# Side-chain swaps in a minibinder against a thiol:disulfide oxidoreductase

A lysine stands out in the middle of this site: its long, positively charged side chain offers a binder both a greasy stem to cover and a charge to pair. It belongs to a thiol:disulfide oxidoreductase from Gammaproteobacteria, and the partner is an 89-residue helical minibinder. The structures and binding effects described here are all computed; none has been measured.

Target sequence: MIDLYYWPTANGLKVGILLEELGLQYRIVPINIRQGEQHDPGFLKISANGRIPAIVDHAPVDDIPPITLFEPGAILNYLAAKEGRFLSLGEKRHQVQEWLFWQVGHITPYLSQLQHFREKAPEQLPYALSLLQQEAQRLYGVLDRRLSEVAYVAGEYSIADMAIFPWIQPDRQGIDLADYPRVRAWHKQMAARPTVLKAYAKGREIAANERSLALV

Starting design: GEEFDEDDVDDFLDEQAEIMGIAFAYVDSDAKKEFKKKLKATDDKKEKVEILAKFLEENILPFLIEIGMTEEEAIKYIESFIKLYEEEN

In silico complex, binder last:
């Protein structure tokens, strides 16, 4: 049994997609970040960084004690390795790892900052926006060029695709997806996967249920 | 107002538009501009809701069906989004 400490954000959805692709049974433990629950002392024991997602695996391989893990990239690696799927083997494994770390180290931090400054800045900061916008365009270009060579970012469909997909939010990032036709085609193909649609639907259900409870 | 990398505020804004955000990325750029212009051109809440509903039916519904939602599911999703917009505006 996997407990997923979760809120329906781009980072939470990386793990939600993988759990659906693996066909694993899992229980969602909502961490309502609108109410500050990510700061609760009990959650901090599971996620030292105070961020979702995090997991507890109550039945790891080799009958060892439960495993607690945070960081979506680490969680993706753990679950894929445990089930022997979506991580590739041999020489192709290093490509899954490089694109996963590219996502974690470049996509998440730069696109989240871009979105923050576009949406939340108390005043316009043209220089900062220009730098972050240029980097976003560069990152989309890197992905688009890669997808001109292969069907999925690491060759075969992998956890790297699952990590990147929720972070492709072009309208929030000032990106016209028409300028990146291979990203556009790949993104549409990902969006049409029943497993992806199911992961997003569960996230929507969690958010709606938590809203209903807050109104009582 | 503390550090705001993948922080609470950015994550909160994602929750309302996940599937909608996917679909919106595929709407024609001129259609998006016209929609935003029409919304800004009026202060009447009823008129804003009508503009939103028309935009969703014409531009979002076909995409949701294309990627595998049933028509019933897609219509319910769109209706729930309109209701949320009404409650917040």
């Amino acid at each position: 049994m996997i407990d997923l400490y979760y809120w329906p954000t781009a980072n939470g959805l990386k793990v939600g997609i993988l759990l659906e692709e693996l066909g694993l049974q899992y229980r969602i433990v909502p961490i309502n970040i609108r109410q500050g629950e990510q700061h609760d002392p009990g959650f901090l024991k599971i996620s030292a960084n105070g961020r979702i997602p995090a997991i507890v695996d109550h039945a790891p391989v080799d009958d060892i004690p439960p495993i607690t893990l945070f960081e979506p990239g680490a969680i993706l690696n753990y679950l894929a390795a445990k089930e022997g799927r979506f991580l590739s083997l041999g020489e192709k494994r290093h490509q899954v790892q490089e694109w996963l770390f590219w996502q974690v180290g470049h996509i998440t931090p730069y696109l989240s900052q871009l979105q923050h400054f576009r949406e939340k800045a108390p005043e316009q900061l043209p220089y900062a926006l220009s730098l972050l916008q240029q980097e976003a365009q560069r990152l989309y270009g890197v992905l688009d060029r890669r997808l001109s060579e292969v069907a999925y970012v690491a060759g075969e469909y992998s956890i790297a695709d699952m990590a990147i997909f929720p972070w492709i939010q072009p309208d929030r990032q000032g990106i016209d997806l028409a300028d990146y036709p291979r990203v556009r085609a790949w993104h549409k193909q990902m969006a049409a996967r029943p497993t992806v649609l199911k992961a997003y639907a569960k996230g929507r259900e969690i958010a709606a249920n938590e809203r209903s409870l807050a109104l009582v | 107002g503390e550090e705001f990398d993948e922080d609470d505020v950015d994550d909160f804004l994602d929750e309302q538009a996940e599937i909608m955000g996917i679909a919106f990325a595929y709407v024609d750029s001129d259609a998006k501009k016209e929609f935003k212009k029409k919304l800004k051109a009026t202060d009447d809440k009823k008129e804003k809701v009508e503009i939103l509903a028309k935009f969703l039916e014409e531009n979002i519904l076909p995409f949701l069906i294309e990627i595998g939602m049933t028509e019933e599911e897609a219509i319910k999703y769109i209706e729930s989004f309109i209701k949320l917009y009404e409650e917040e505006n």

The lysine is target Lys188. In the starting model, binder Phe63 and Glu66 on helix 4 cover it, and Glu66 also forms a salt bridge with it. Binder Tyr26, on helix 2, lies against Lys188 and its neighbors Leu177, Arg184 and His187. Elsewhere the target surface is rich in arginine (Arg34, Arg172, Arg204, Arg211), with acidic Glu119 and Asp171 among them and a greasier patch around Phe165, Ala191, Ala192, Leu197 and Tyr200.

## Trial 1: Asp8 to Glu and Ile19 to Val

This pair of swaps ranks lower than the starting design, which remains the working design. Asp8, on helix 1, only grazes target Ile33 and Gln38, and Glu8 holds no steady contact. On helix 2, Ile19 and its shorter replacement Val19 both rest on target Tyr200. The binder shifts in its pose, and the contacts do not show which swap matters more.

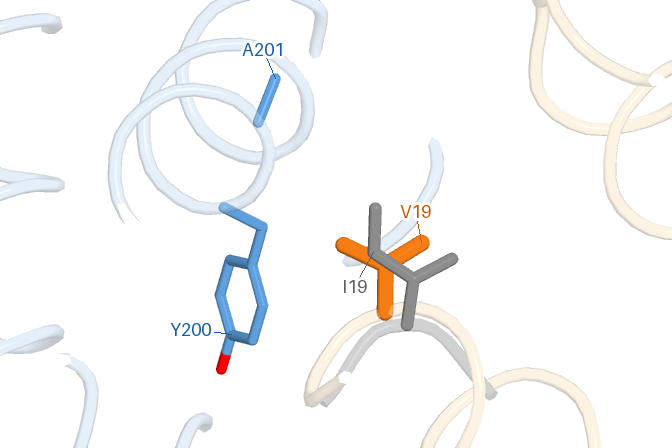
Ile19 to Val in the binder, with the old side chain in gray, the new one in orange, and target residues Tyr200 and Ala201 in blue. In every panel, a dashed line is a polar contact in that particular model; a bond that most other predictions lack is treated as absent in the text.

## Trial 2: Ile22 to Thr

Predicted affinity is much lower with this swap, and the working design is unchanged. Ile22 sits on helix 2 against target Phe165 and Tyr200, two aromatic residues. With Thr22 the model no longer settles on a reliable placement, so its contacts cannot be read. A likely reason is that threonine is smaller and more polar than the greasy side chain this pocket holds.

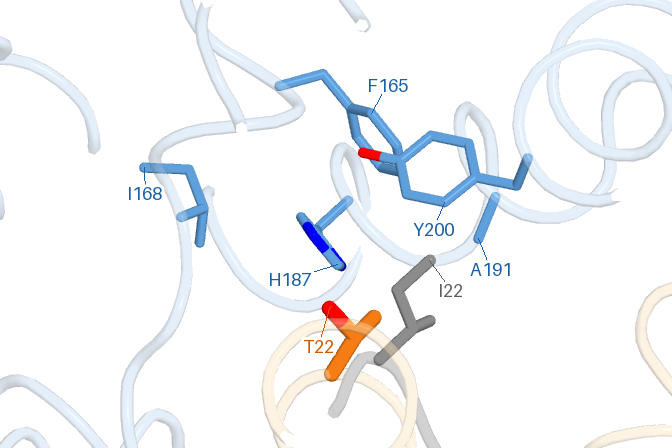
Ile22 to Thr, shown with target Phe165, Ile168, His187, Ala191 and Tyr200.

## Trial 3: Tyr77 to Leu

The swap is computed to be favorable, and Leu77 enters the working design. Position 77 is on helix 5, where tyrosine lies against target Arg204. Leucine touches the same arginine after a shift in pose. Since the listed contact is the same before and after, it does not explain the gain.

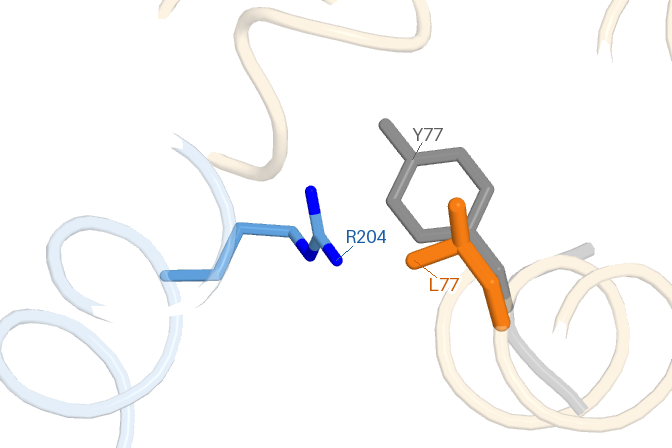
Tyr77 to Leu, shown with target Arg204.

## Trial 4: Glu15 to Lys

Lysine at position 15 ranks lower, so glutamate stays in the working design. Glu15, on helix 1, lightly touches target Arg34 and Arg211; Lys15 has no steady contact with either. The probable cause is charge: a positive side chain suits a neighborhood of arginines less well than a negative one.

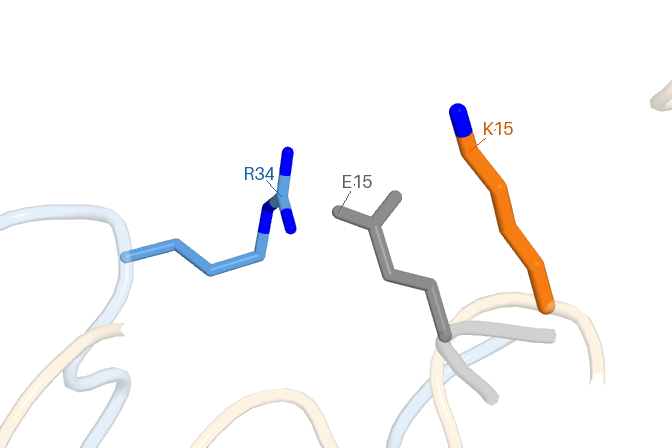
Glu15 to Lys, shown with target Arg34.

## Trial 5: Asp14 to Arg

Here predicted affinity is higher, and Arg14 joins Leu77 in the working design. The result is surprising on charge alone, because Asp14, on helix 1, forms a salt bridge with target Arg172 that arginine cannot make. Arg14 instead lies along target Gln169 and Arg172. Nearby, binder Asp11 picks up a salt bridge with Arg172 and touches Glu119, while Asp10 settles against Asp171. Arginine's longer side chain may offset the lost pairing by reaching more of the surface.

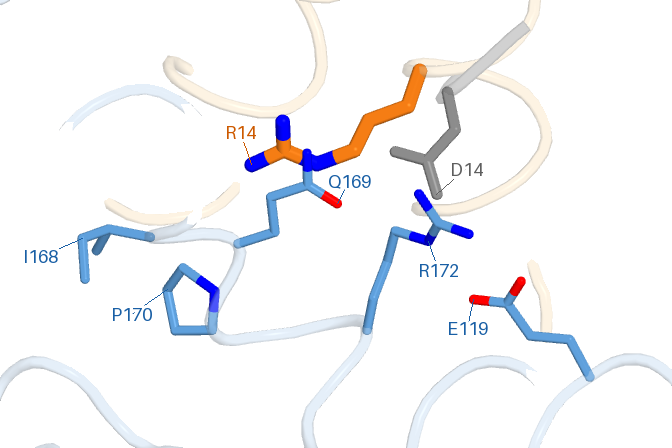
Asp14 to Arg, shown with target Glu119, Ile168, Gln169, Pro170 and Arg172.

## Trial 6: Ile67 to Leu

This small change ranks much lower, and Ile67 is kept. On helix 4, isoleucine fills a greasy patch made by target Ala191, Ala192 and Leu197. Leucine still meets the two alanines but loses Leu197. The two side chains have the same number of atoms, so the difference probably lies in shape. Asp10 and Asp11 also lose contacts on helix 1, including Asp11's salt bridge with Arg172.

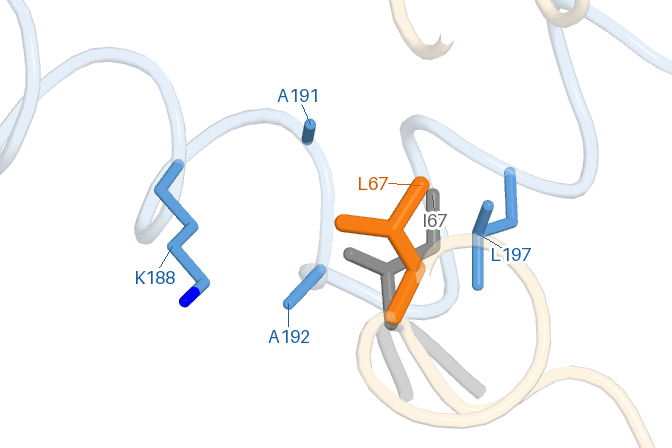
Ile67 to Leu, shown with target Lys188, Ala191, Ala192 and Leu197.

## Trial 7: Leu77 to Phe

Phenylalanine at position 77 is computed to be strongly unfavorable, and Leu77 stays. The new ring still lies on target Arg204, as leucine does. Around it the pose moves: binder Arg14 gives up Gln169 for a salt bridge with Glu119, and Asp10 pairs with Lys120. Both aromatic residues modelled here, tyrosine and phenylalanine, rank below leucine, which suggests that a bulky ring fits this spot less well.

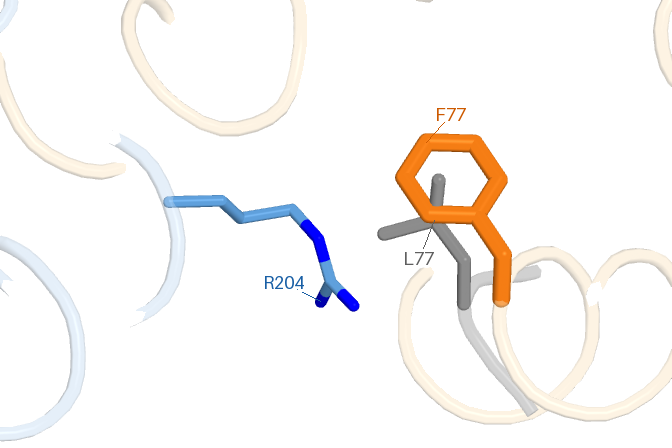
Leu77 to Phe, shown with target Arg204.

## Trial 8: Glu18 to Ile

Predicted affinity drops sharply, leaving the working design as it was. Glu18, on helix 2, rests against target Leu13 and Tyr200, and Ile18 keeps only Tyr200. Greasy neighbors might seem to invite isoleucine, but target Arg204 is also close by, and losing the negative charge is a plausible cost. Binder Asp11 loses its salt bridge with Arg172 as the pose shifts.

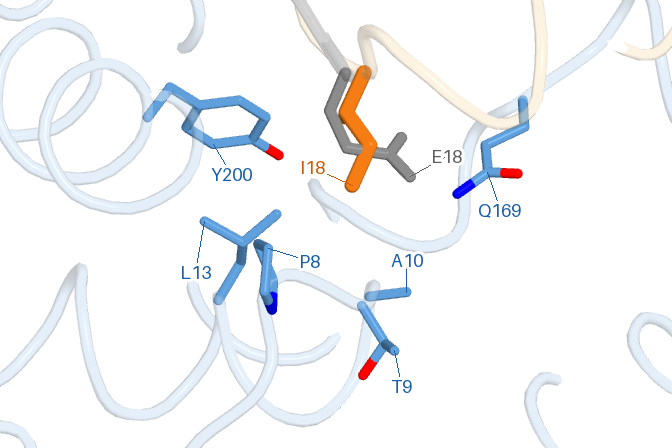
Glu18 to Ile, shown with target Pro8, Thr9, Ala10, Leu13, Gln169 and Tyr200.

## Trial 9: Tyr26 to Met

Methionine ranks lower at this position, and Tyr26 is retained. Tyrosine covers target Leu177, Arg184, His187 and Lys188; its side chain also hydrogen-bonds to His187 and to the backbone of Arg184 and Lys188. Met26 touches the same four residues, but its only hydrogen bond there comes from its own backbone, to Arg184. The contact area is largely preserved, so the missing side-chain hydrogen bonds are the likelier loss.

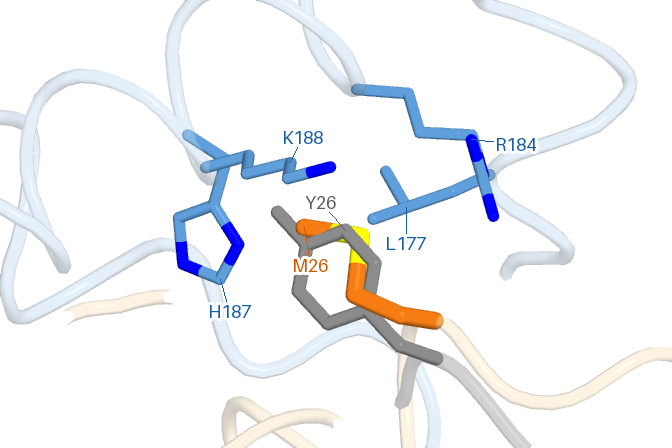
Tyr26 to Met, shown with target Leu177, Arg184, His187 and Lys188.

## Trial 10: Asp10 to Ser and Glu18 to Ser

Together these swaps rank lower, and neither is carried forward. Asp10, on helix 1, lies near like-charged Asp171 but also hydrogen-bonds to the backbone of target Arg172. Ser10 has no steady contact. Ser18 merely grazes Tyr200, where Glu18 rests on both Leu13 and Tyr200. Both serines are shorter and uncharged, which may weaken the hold on this arginine-rich surface, though the two effects cannot be separated.

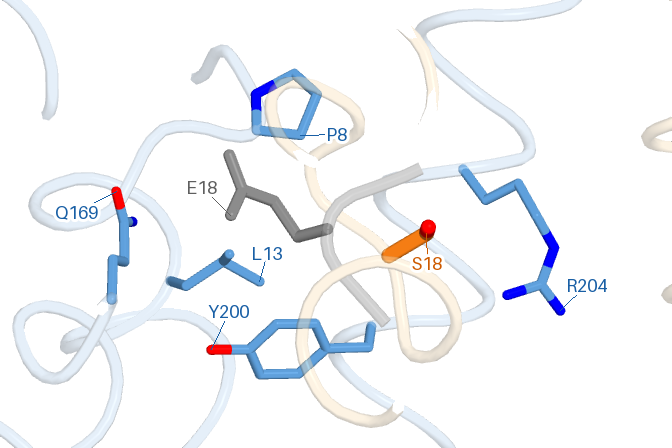
Glu18 to Ser, shown with target Pro8, Leu13, Gln169, Tyr200 and Arg204.

## Trial 11: Met69 to Phe

The swap ranks much lower, and Met69 stays. This residue sits in a loop and only brushes target Leu197 and Arg204. With Phe69 the predicted placement becomes unreliable, so no new contacts can be described. The larger, stiffer ring may not be accommodated there.

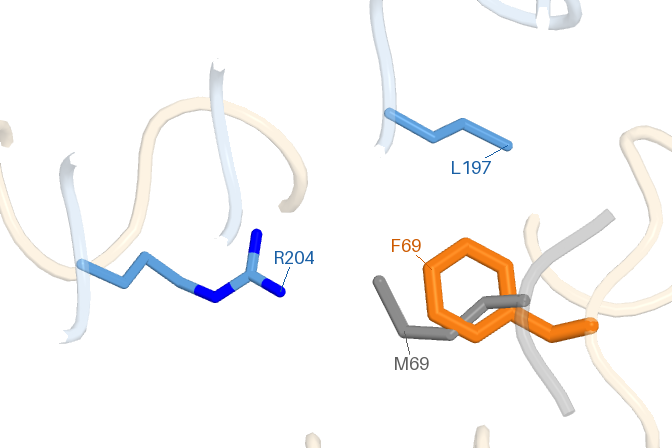
Met69 to Phe, shown with target Leu197 and Arg204.

## Trial 12: Tyr26 to Leu

Leucine is computed to be strongly unfavorable, and the working design keeps Tyr26. Tyrosine's contacts with Leu177, Arg184, His187 and Lys188 are those described for methionine, but here the model gives no dependable pose for the replacement. Like methionine, leucine has no side-chain group for hydrogen bonding, a shortfall that probably counts in both cases.

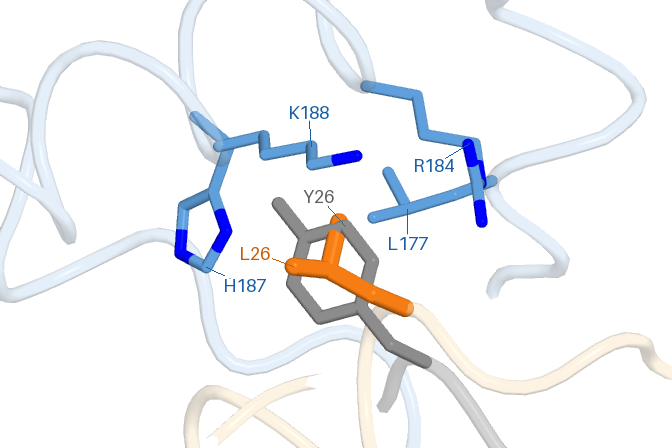
Tyr26 to Leu, shown with target Leu177, Arg184, His187 and Lys188.

## Trial 13: Glu15 to Lys and Glu18 to Pro

The combination ranks lower, so both glutamates remain. Contacts alone would suggest otherwise: Lys15 lies against target Arg34, and Pro18 touches Leu13, Tyr200 and Arg204. Yet two negative charges are gone from an arginine-rich area, a probable cost that the added contacts do not repay. Binder Asp11 also loses its salt bridge with Arg172, and Arg14 leaves Gln169.

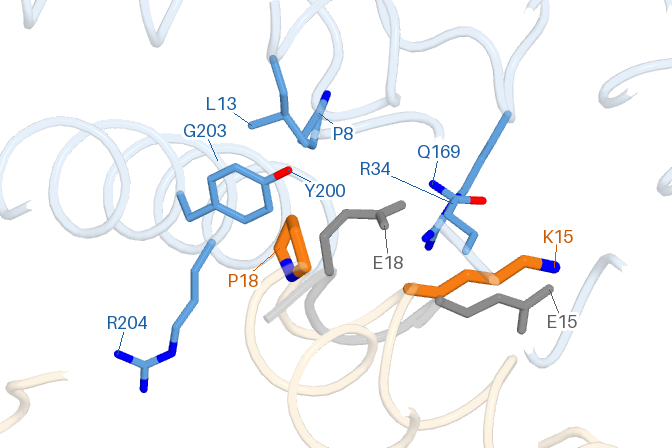
Glu18 to Pro and Glu15 to Lys, shown with target Pro8, Leu13, Arg34, Gln169, Tyr200, Gly203 and Arg204.

## Trial 14: Phe24 to Met and Tyr26 to His

Predicted affinity is higher for this pair, and both swaps enter the working design. On helix 2, Phe24 packs against target Asp171, which Met24 only grazes. His26 gives up Leu177 and the hydrogen bonds to the backbone of Arg184 and Lys188, but keeps its contacts with Arg184, His187 and Lys188 and the hydrogen bond to His187. The backbone of binder Ala25 gains a hydrogen bond to Asp171, while Asp11 loses its salt bridge with Arg172. Histidine, like tyrosine, is both aromatic and polar, which may be why it is tolerated; the gain itself cannot be assigned to either swap.

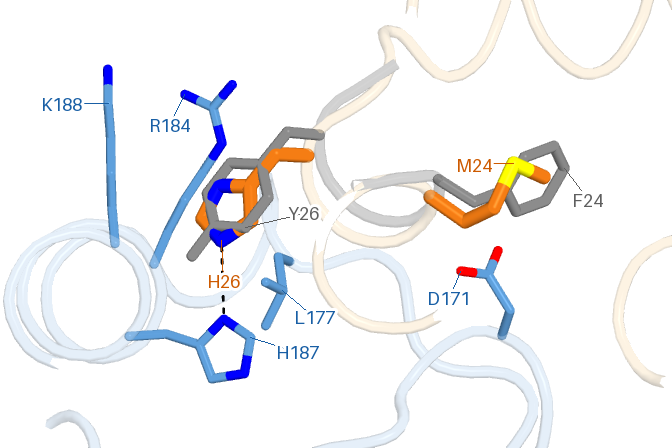
Tyr26 to His and Phe24 to Met, shown with target Asp171, Leu177, Arg184, His187 and Lys188.

## Trial 15: Ile19 to Phe

Phenylalanine ranks lower here, and Ile19 is kept. Isoleucine only lightly touches target Leu197, Tyr200 and Arg204, whereas Phe19 packs firmly on the last two. The extra contact comes with a shifted pose in which Arg14 loses Gln169, so the larger ring may be disturbing the fit nearby.

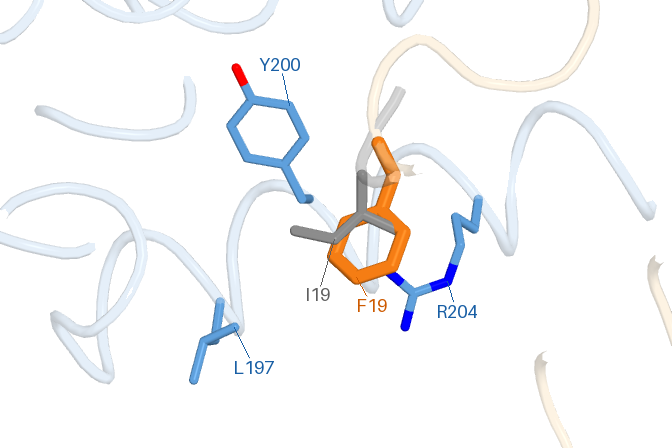
Ile19 to Phe, shown with target Leu197, Tyr200 and Arg204.

## Trial 16: Ser29 to Phe

This swap brings a large predicted loss, and the working design is unaltered. Ser29, at helix 3, barely reaches target Asp176. Once phenylalanine replaces it, the model cannot place the binder with confidence. A big, greasy ring is a doubtful partner for an acidic residue, which may contribute.

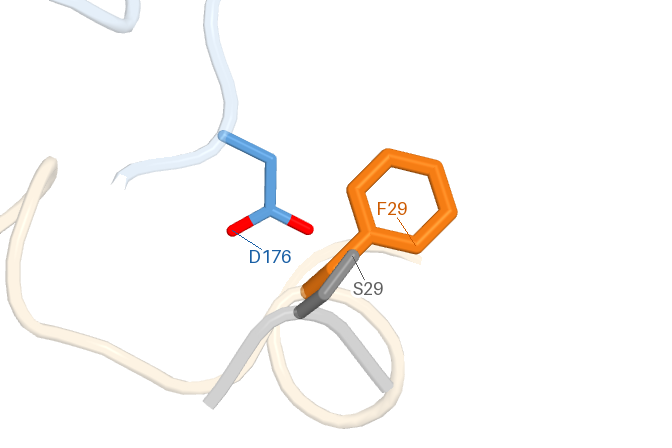
Ser29 to Phe, laid onto the earlier design's pose, with target Asp176.

## Trial 17: Ser29 to Phe and Leu52 to Phe

The double swap also ranks much lower, and neither change is kept. Leu52, on helix 4, has no steady contact with the target, so it offers no direct interface explanation. Again the predicted pose is unreliable. Phe29 alone already brings a large loss, and the separate effect of Phe52 remains unknown.

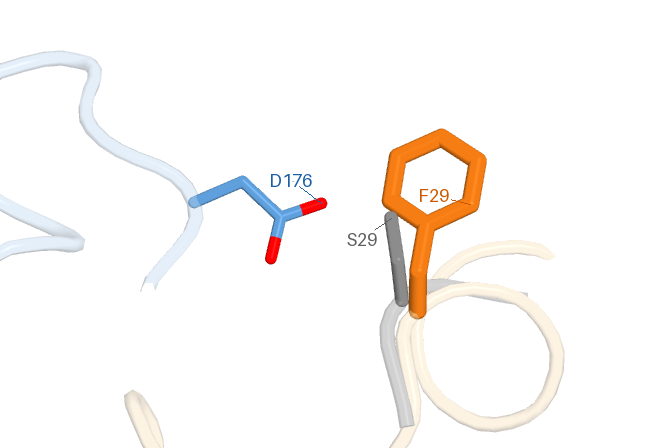
Ser29 to Phe, laid onto the earlier design's pose, with target Asp176.

## Trial 18: Asp11 to Glu

Predicted affinity is essentially unchanged, and the working design keeps Asp11. Both residues carry a negative charge and sit near like-charged Glu119 of the target, which fits the flat result. The longer glutamate does not ease that repulsion, and binder Arg14 loses its contact with Gln169.

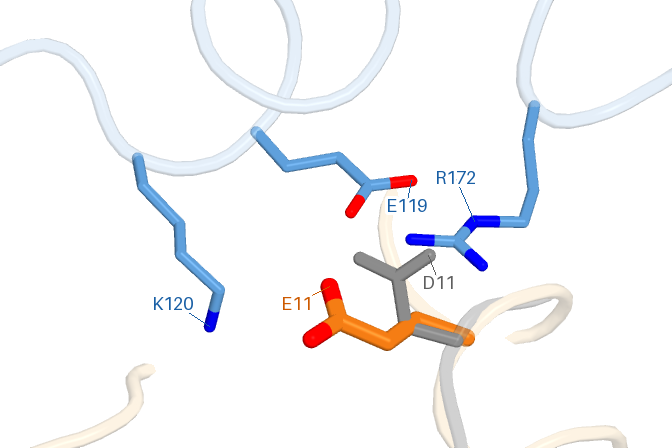
Asp11 to Glu, shown with target Glu119, Lys120 and Arg172.

## The final design

The overall best is the design reached with Phe24 to Met and Tyr26 to His, which also carries Tyr77 to Leu and Asp14 to Arg. It ranks far higher than the starting design, and its modelled interface is confident.

Final design: GEEFDEDDVDDFLREQAEIMGIAMAHVDSDAKKEFKKKLKATDDKKEKVEILAKFLEENILPFLIEIGMTEEEAIKLIESFIKLYEEEN

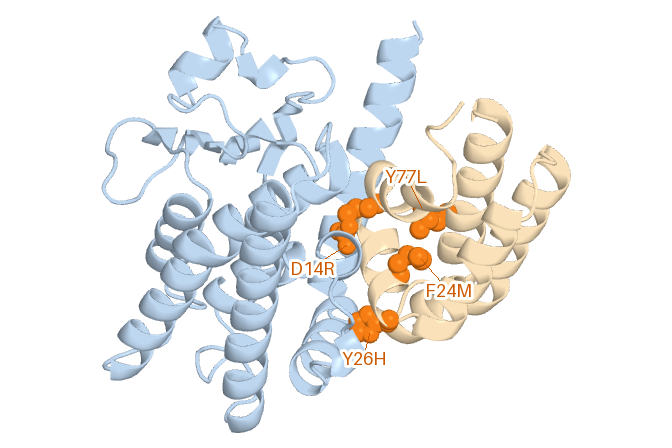
The whole final complex, with the target in pale blue, the binder in pale orange, and side chains that differ from the start as orange spheres.

## What this target wants from a binder

The predictions favor a greasy core with charged and polar residues around it. Position 22 needs a greasy side chain against Phe165 and Tyr200, and position 67 favors isoleucine over leucine beside Ala191, Ala192 and Leu197. At position 77, leucine ranks above both aromatic residues on Arg204.

Position 26 favors an aromatic side chain that can hydrogen-bond to His187; methionine and leucine both rank below tyrosine, while histidine succeeds only in company with Met24. Close by, Phe63 and Glu66 cover Lys188 throughout, though neither is varied.

Near the arginines, glutamate is the better choice at positions 15 and 18, although some of that evidence comes from paired swaps. Charge is not the whole story, since Arg14 outranks Asp14 even beside Arg172. Position 11 accepts either acid.

What to avoid is bulk at the edges: phenylalanine at positions 19, 29 and 69 ranks lower, even where it adds contact. More contact does not guarantee a better prediction here.